Engineer: What is the target, and where does the binder sit on it?

Analyst: It is ADP-ribosyl-(dinitrogen reductase) hydrolase from a Halothiobacillaceae bacterium, possibly just one domain of it. The binder, a nanobody, covers a site made of strands, neighboring loops and part of a helix. All structures and binding effects here are computed estimates, untested by experiment.

Engineer: The target sequence is: MELLISQRIKEKLLAKTPPVHEDEIAQCFANRSGKFLIDLRAEHQTDPATRWFIAETNAGRQLKVIFVPTEDGIRIKSAYDPEPAAVRLYYDKAFN

The starting nanobody is: EVQLVESGGGLVQAGGSLRLSCVASGINLSLHAMAWYRQPPGNERDWVATILGKAAMYADSVKGRFTVSRDNAKNTLYLQMNSLEPEDTATYYCWDEDTDIWGQGTLVTVSS

Structure prediction before any mutation:
């Protein structure tokens, strides 16, 4: 899997508490069971549209992963431990 | 009008190879999350492979034998199936996850 992560995004991920590592993001893609959702917020209008999902790492850590597909790979915009409301929204929208 | 049309199925002996095609019309597939599923006779649809950009993911049962790819100029998704086994017998469907549209399916029968 080809994940495209800029140096600036890598620094943001490692600054999280606990830090988010690139391998954790790859594990989330491999473990995904729900659909990708389109980010409809105005501040995230991109071409192609930003997508997001929630999945677990192999260790059971739940992450919200935000990305944009490109011809060269998957560009990671962010990943972090989700708020409970986002988890509820994901399960409400992504499994039907 | 959006349509996905699979082709390339047929009867093949174990150990053989087939390449399935899924041609899209009415949409540009180049940056969609696209998948192959299969439905063995009398069973549920099972996930086979997903492609998103250049990233490909595979079910464990097909990893190393199947390859998903796409040709953006032809708006076509492919599934190259090698080292086929009788357990691969199924109707194969392509799915555009972004639009939630399925093709009609193409039957693959692998004989021993």

Numbering sequentially along each chain, without an antibody scheme, what touches what?

Analyst: The binder's CDR1 loop lies against the target's Phe36, Pro48, Pro69 and Thr70. CDR2 covers a largely hydrophobic surface including Phe29, Phe36, Phe67 and Ile74. In CDR3, the binder's Glu97, Asp98 and Asp100 form salt bridges with the target's Arg32, Arg51 and Lys35, respectively.

Engineer: The first mutant is Leu52→Ile in CDR2, where leucine packs against the target's Phe36, Phe67, Pro69 and Ile74. Can it out-bind the starting design?

Analyst: Yes, it is predicted to, and it becomes the best design so far. Isoleucine touches the same residues, so the contacts don't explain the gain. Branching closer to the backbone may fit this hydrophobic patch better or steady the loop.

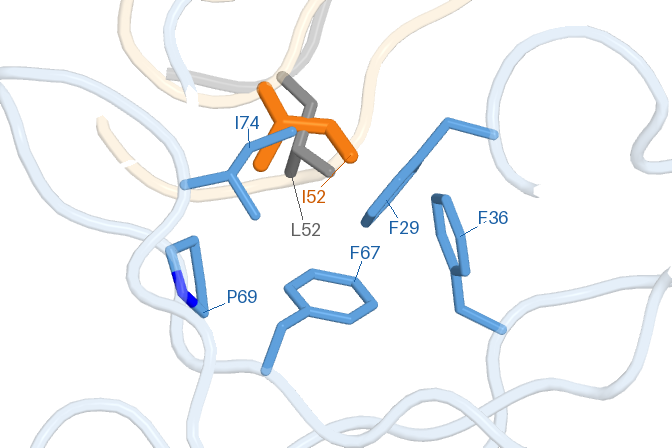
Leu52→Ile beside the target's Phe36, Phe67, Pro69 and Ile74, with the old side chain gray, the new one orange and target residues blue. In every panel, a dashed line is a polar contact in that particular model; a bond that most other predictions lack is treated as absent in the text.

Engineer: Ala55, also in CDR2, rests on the target's Ile74. Were the binder to carry Ala55→Phe, how would it fare against the best design so far?

Analyst: Likely worse, by the prediction. The ring reaches the target's Met1 and Phe29 as well as Ile74, and the binder's Leu31 picks up Pro69. But the binder's Met57 loses Met1, so the added bulk may displace a useful neighbor.

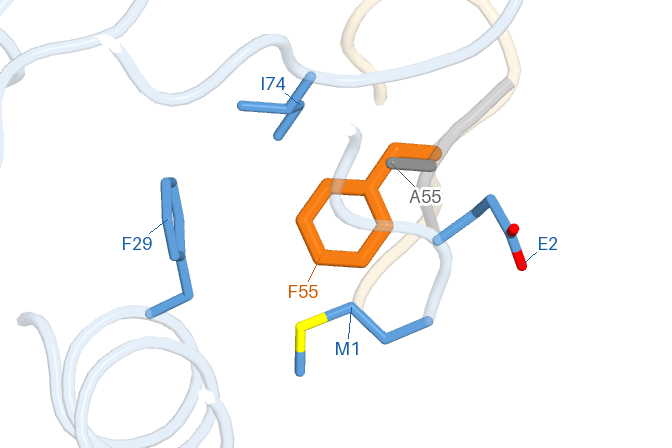
Ala55→Phe near the target's Met1, Phe29 and Ile74.

Engineer: In CDR3, Asp98 pairs with the target's Arg51. What is the expected outcome of Asp98→Leu?

Analyst: Probably greatly diminished binding, and the complex cannot be modeled with confidence. Leucine is close to aspartate in size but uncharged, which presumably leaves the arginine without a partner.

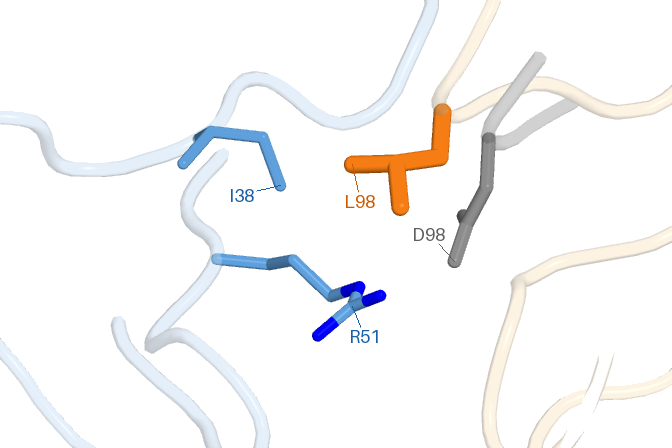
Asp98→Leu near the target's Ile38 and Arg51.

Engineer: Its neighbor Glu97 forms a salt bridge with the target's Arg32, and both packs against Phe36 and hydrogen-bonds to its backbone. Can Glu97→Ser beat the best design so far?

Analyst: No, it is predicted to fall far short, with no dependable binding pose. Serine can hydrogen-bond, but it probably lacks the reach and charge to serve both partners.

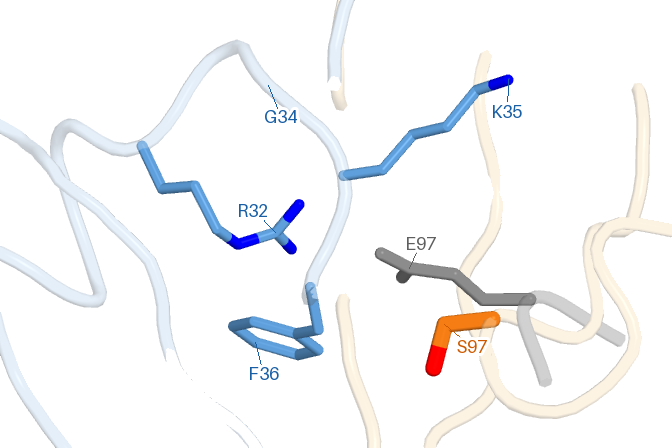
Glu97→Ser beside the target's Arg32, Lys35 and Phe36.

Engineer: Back to Asp98 and its bridge to the target's Arg51. How would a binder with Asp98→Tyr fare?

Analyst: Likely far worse in predicted binding, and its placement is uncertain. An aromatic ring can stack against arginine, but with both leucine and tyrosine losing, the position appears to need a compact, negatively charged group.

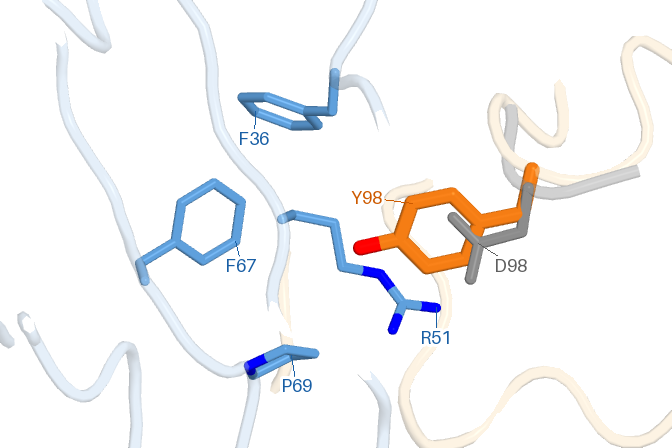
Asp98→Tyr near the target's Phe36, Arg51, Phe67 and Pro69.

Engineer: Ile52 sits among the target's Phe36, Phe67, Pro69 and Ile74. What is expected from Ile52→Phe?

Analyst: Probably much weaker binding, with no reliable model of the complex. Phenylalanine is suitably hydrophobic, but its broad, rigid ring may not fit the space that leucine and isoleucine occupy.

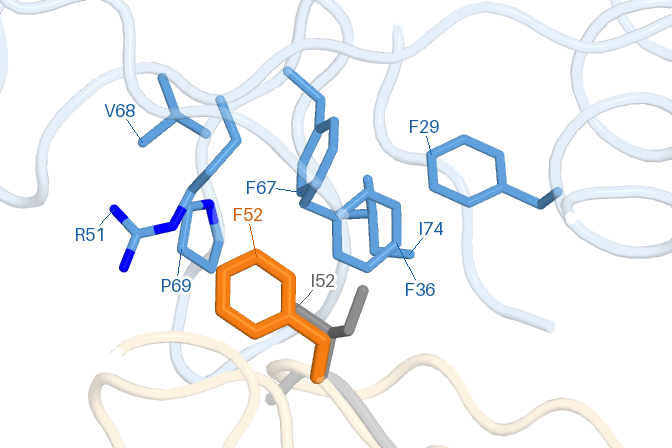
Ile52→Phe laid onto the earlier design's pose, among the target's Phe36, Phe67, Pro69 and Ile74.

Engineer: Can Ala55→Leu, at the alanine touching the target's Ile74, out-bind the best design so far?

Analyst: No, the prediction has it falling short, so alanine stays. Leucine keeps Ile74 and adds the target's Phe29, and Leu31 again gains Pro69. As with phenylalanine, though, the binder's Met57 comes away from Met1. Both larger side chains seem to crowd this corner.

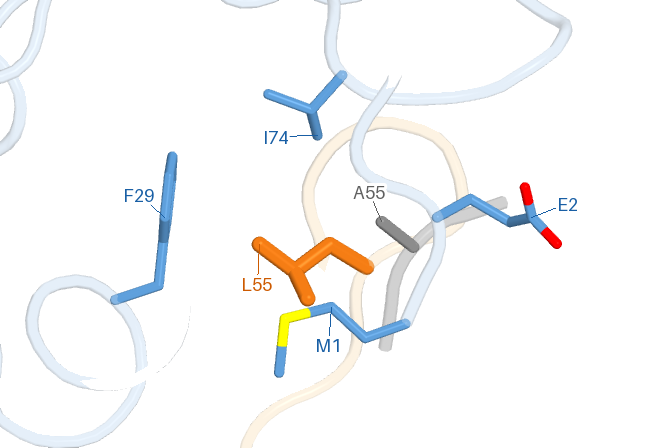
Ala55→Leu near the target's Met1, Phe29 and Ile74.

Engineer: Gly53 in CDR2 only grazes the target's Thr70 and Glu71. Were the binder to carry Gly53→Ser, how would it compare?

Analyst: Likely better, according to the models, and serine is carried forward alongside Ile52. It hydrogen-bonds to the backbone of the target's Thr70 and Gly73 and packs against Gly73. A small hydroxyl plausibly satisfies backbone groups that glycine leaves unused. The gain comes even though the binder's Asp100 loses its salt bridge with Lys35.

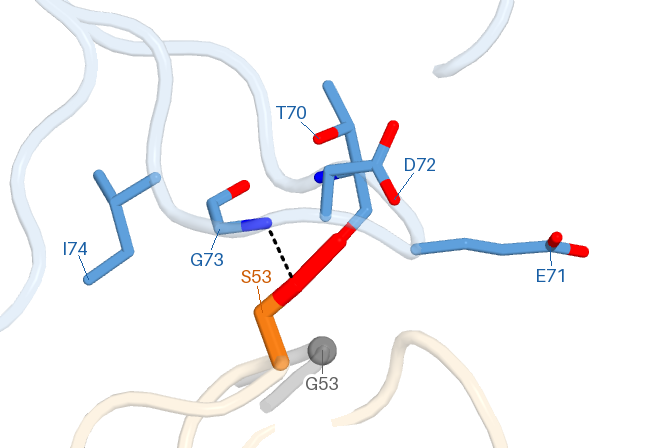
Gly53→Ser beside the target's Thr70, Glu71, Asp72 and Gly73.

Engineer: Next along the loop, Lys54 lies against the target's Asp72. What is the expected outcome of Lys54→Asp?

Analyst: Probably sharply diminished binding, and no trustworthy pose emerges. The mutation puts a negative charge beside the target's acidic Glu71 and Asp72, so repulsion is a reasonable guess.

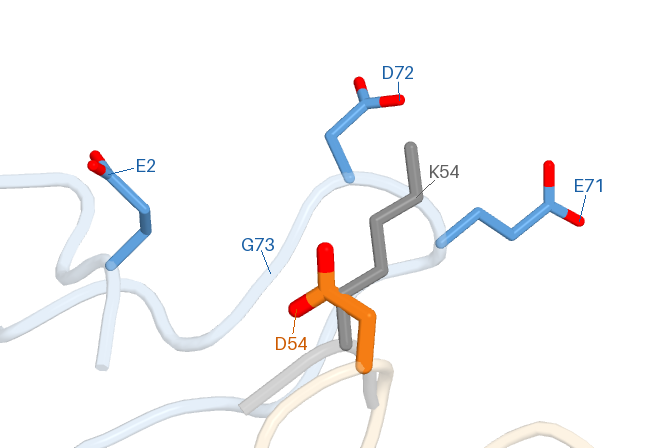
Lys54→Asp near the target's Glu71, Asp72 and Gly73.

Engineer: Ile52 now packs against the target's Phe36, Pro69 and Ile74, while Ser53 bonds to the backbone of Thr70 and Gly73. Can Ile52→Phe + Ser53→Ile beat the best design so far?

Analyst: No, it falls far short in the prediction, with the binding mode unresolved. Isoleucine has no hydroxyl to make serine's bonds. But Ile52→Phe is already very unfavorable alone, so this mutant cannot tell us what Ser53→Ile costs.

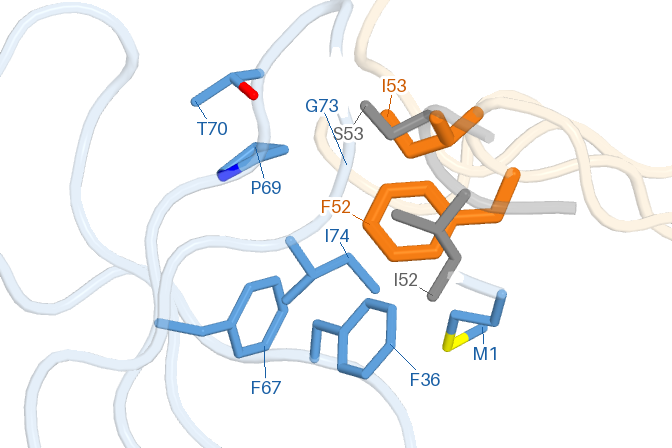
Ile52→Phe + Ser53→Ile near the target's Phe36, Pro69, Thr70, Gly73 and Ile74.

Engineer: Were the binder to carry Ile52→Asp, at that same contact with the target's Phe36, Pro69 and Ile74, how would it fare?

Analyst: Likely far worse, and the prediction yields no convincing complex. Burying a carboxylate among nonpolar side chains strips away its water, probably with little in return.

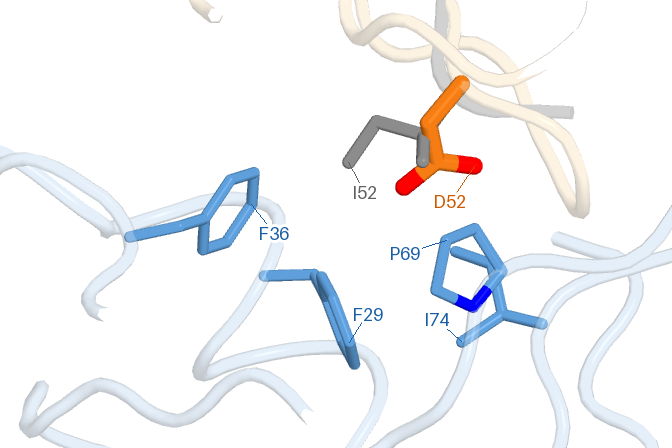
Ile52→Asp laid onto the earlier design's pose, among the target's Phe29, Phe36, Pro69 and Ile74.

Engineer: Asp100 in CDR3 now only brushes the target's Lys35. What is expected from Asp100→Leu?

Analyst: Probably much weaker binding, with no pose to rely on. So light a contact doesn't explain so large a loss. The aspartate may help shape CDR3, or attract this basic part of the target without a steady salt bridge.

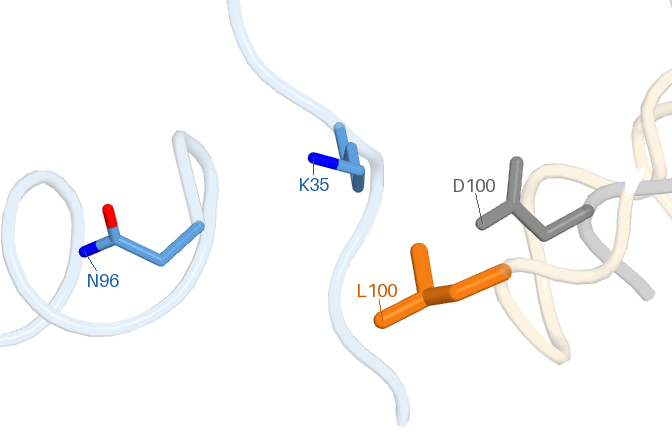
Asp100→Leu near the target's Lys35 and Asn96.

Engineer: Met57 in CDR2 packs against the target's Met1 and Phe29. Can Met57→Ala out-bind the best design so far?

Analyst: No, it is predicted to fall well behind. Alanine scarcely reaches Met1 and loses Phe29. The binder's Asp100 regains its bridge to Lys35, but that apparently cannot replace methionine's long hydrophobic reach.

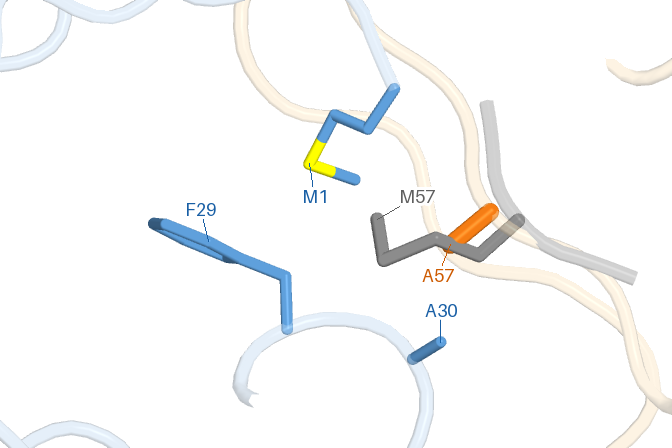
Met57→Ala near the target's Met1, Phe29 and Ala30.

Engineer: With Lys54 on the target's Asp72 and Met57 on Met1 and Phe29, how would Lys54→Asp + Met57→Val fare?

Analyst: Likely worse in predicted binding, so neither mutation is kept. Aspartate makes only glancing contact with the target's Glu71, while valine packs against Met1 and Ala30 but misses Phe29. Either could contribute to the loss. It is milder than with Lys54→Asp alone, for reasons the contacts leave unclear, so the penalty for that charge seems to depend on context.

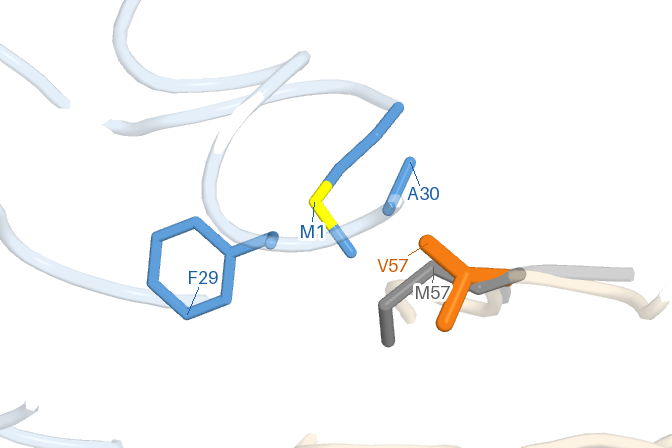
The Met57→Val mutation near the target's Met1, Phe29 and Ala30.

Engineer: Over in CDR1, Leu31 now touches the target's Pro48, Thr70 and Glu71. What is the expected outcome of Leu31→Asn?

Analyst: Probably diminished binding. The residue keeps Pro48 and gains a backbone hydrogen bond with the target's Arg51, but no longer packs against Thr70 or Glu71. That lost coverage seems to outweigh the new bond.

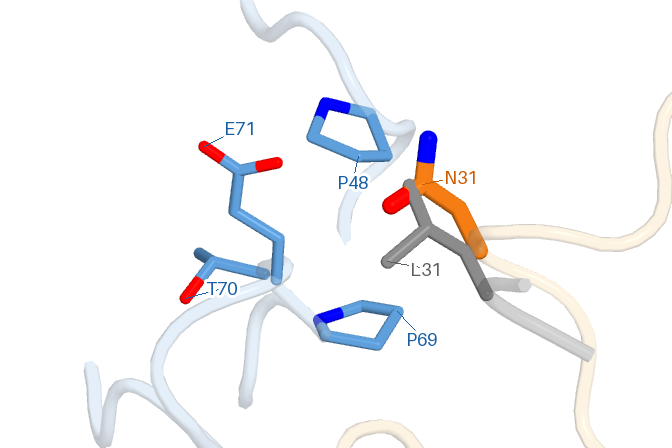
Leu31→Asn near the target's Pro48, Pro69, Thr70 and Glu71.

Engineer: Ser30 makes no lasting contact, while Leu31 has the target's Pro48, Thr70 and Glu71. Can Ser30→Arg + Leu31→Phe beat the best design so far?

Analyst: Yes, it is predicted to, and both mutations are carried forward. Arginine lies along the target's Glu71 and forms a salt bridge with it. Phenylalanine keeps leucine's partners and adds Pro69, and the residue makes a backbone hydrogen bond with Arg51. The binder's Ala55 lets go of Ile74. Charge pairing and a ring against prolines could each help, but neither mutation appears alone, so the credit cannot be divided.

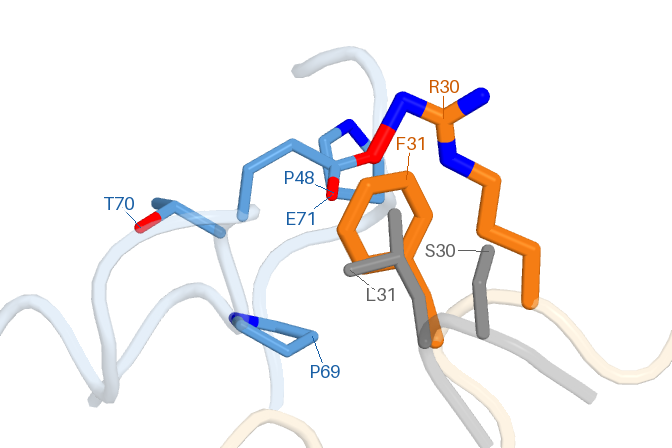
Ser30→Arg + Leu31→Phe beside the target's Pro48, Pro69, Thr70 and Glu71.

Engineer: In this design Ile52 contacts the target's Phe36, Arg51, Phe67, Pro69 and Ile74. Were the binder to carry Ile52→Gln, how would it compare?

Analyst: Likely far worse, and the models cannot place it with confidence. Even an uncharged amide seems too polar here. Together with the aspartate and phenylalanine mutants, this suggests a need for both nonpolar character and the appropriate shape.

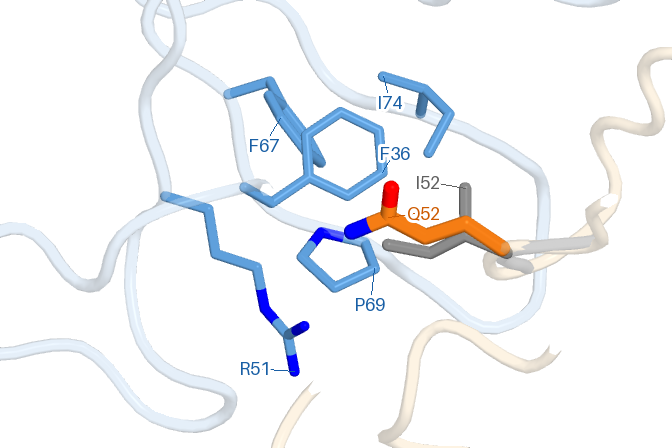
Ile52→Gln laid onto the earlier design's pose, among the target's Phe36, Arg51, Phe67, Pro69 and Ile74.

Engineer: Ser53 now packs against the target's Pro69, Gly73 and Ile74 and still bonds to the backbone of Thr70 and Gly73. What is expected from the reversion Ser53→Gly?

Analyst: Probably greatly diminished binding. The hydrogen bonds disappear, and glycine only skims Pro69 and Thr70. The binder's Ile52 also loses Ile74, though Ala55 regains it. Serine appears both to grip the target and to hold its own neighbor in position.

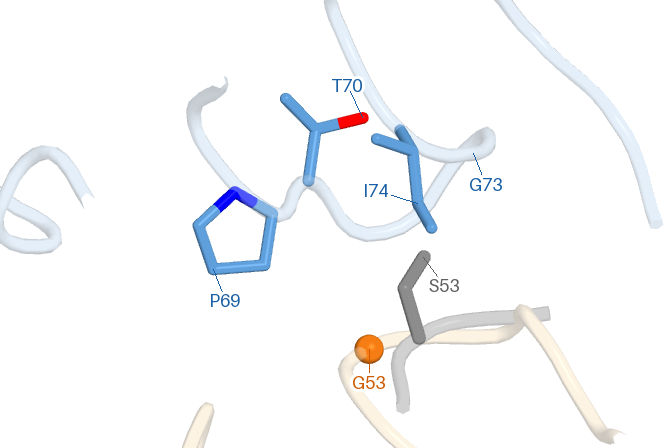
Ser53→Gly near the target's Pro69, Thr70, Gly73 and Ile74.

Engineer: Can Ser53→Glu, replacing that same serine against the target's Thr70 and Gly73 backbone, out-bind the best design so far?

Analyst: No, it is predicted to fall far short, without a credible pose. Glutamate is probably too long for this close approach. It also cannot donate a hydrogen bond as serine does, and it brings negative charge near the target's Glu71.

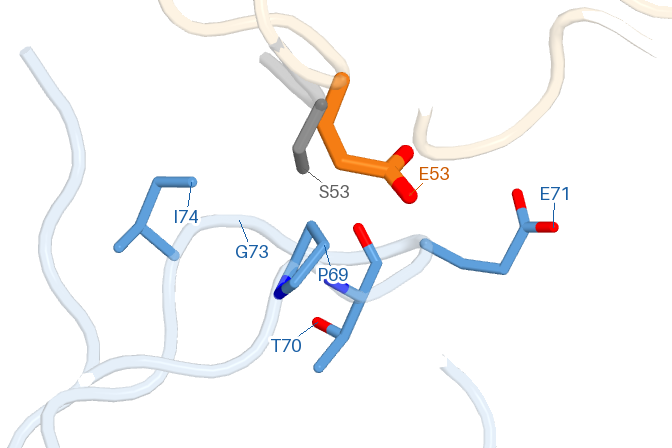
Ser53→Glu laid onto the earlier design's pose, near the target's Pro69, Thr70, Glu71, Gly73 and Ile74.

Engineer: Which design comes out best overall?

Analyst: The one carrying Ser30→Arg + Leu31→Phe + Leu52→Ile + Gly53→Ser. It is predicted to bind far better than the starting nanobody, and its interface is modeled with confidence.

Its sequence is: EVQLVESGGGLVQAGGSLRLSCVASGINLRFHAMAWYRQPPGNERDWVATIISKAAMYADSVKGRFTVSRDNAKNTLYLQMNSLEPEDTATYYCWDEDTDIWGQGTLVTVSS

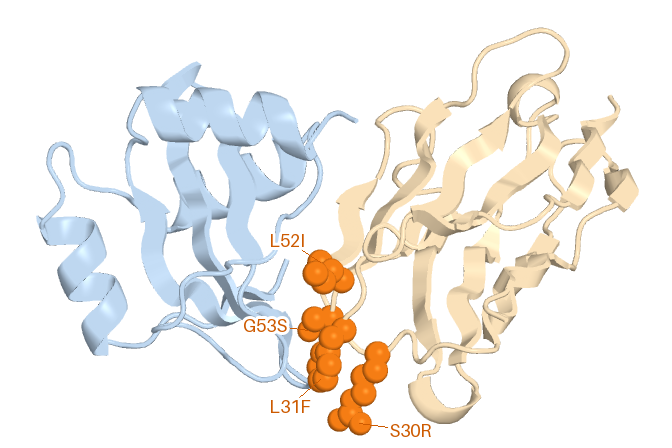
The whole final complex, with the target pale blue, the binder pale orange and the side chains that differ from the start as orange spheres.

Engineer: So what does this target want from a binder?

Analyst: In CDR2, the predictions favor a branched aliphatic side chain at binder position 52, with isoleucine the best of those tried, against the target's Phe36, Phe67, Pro69 and Ile74. Position 53 wants serine's small hydroxyl for the backbone of Thr70 and Gly73. Lysine suits 54 beside Asp72, alanine suits 55, and methionine at 57 reaches Met1 and Phe29.

In CDR3, they favor acids: Glu97 for the target's Arg32 and Phe36 backbone, Asp98 for Arg51, and Asp100 despite its intermittent contact with Lys35. In CDR1, they favor Arg30 and Phe31 as a pair, meeting the target's Glu71 and covering Pro48, Pro69 and Thr70. The binder's Ala33 and Trp95 also touch the target, but no mutant tests them.

The predictions argue against removing the CDR3 acids, adding negative charge at 53 or 54, or placing a polar group or aromatic ring at 52. They also disfavor asparagine at 31, glycine at 53, extra bulk at 55 and a short side chain at 57.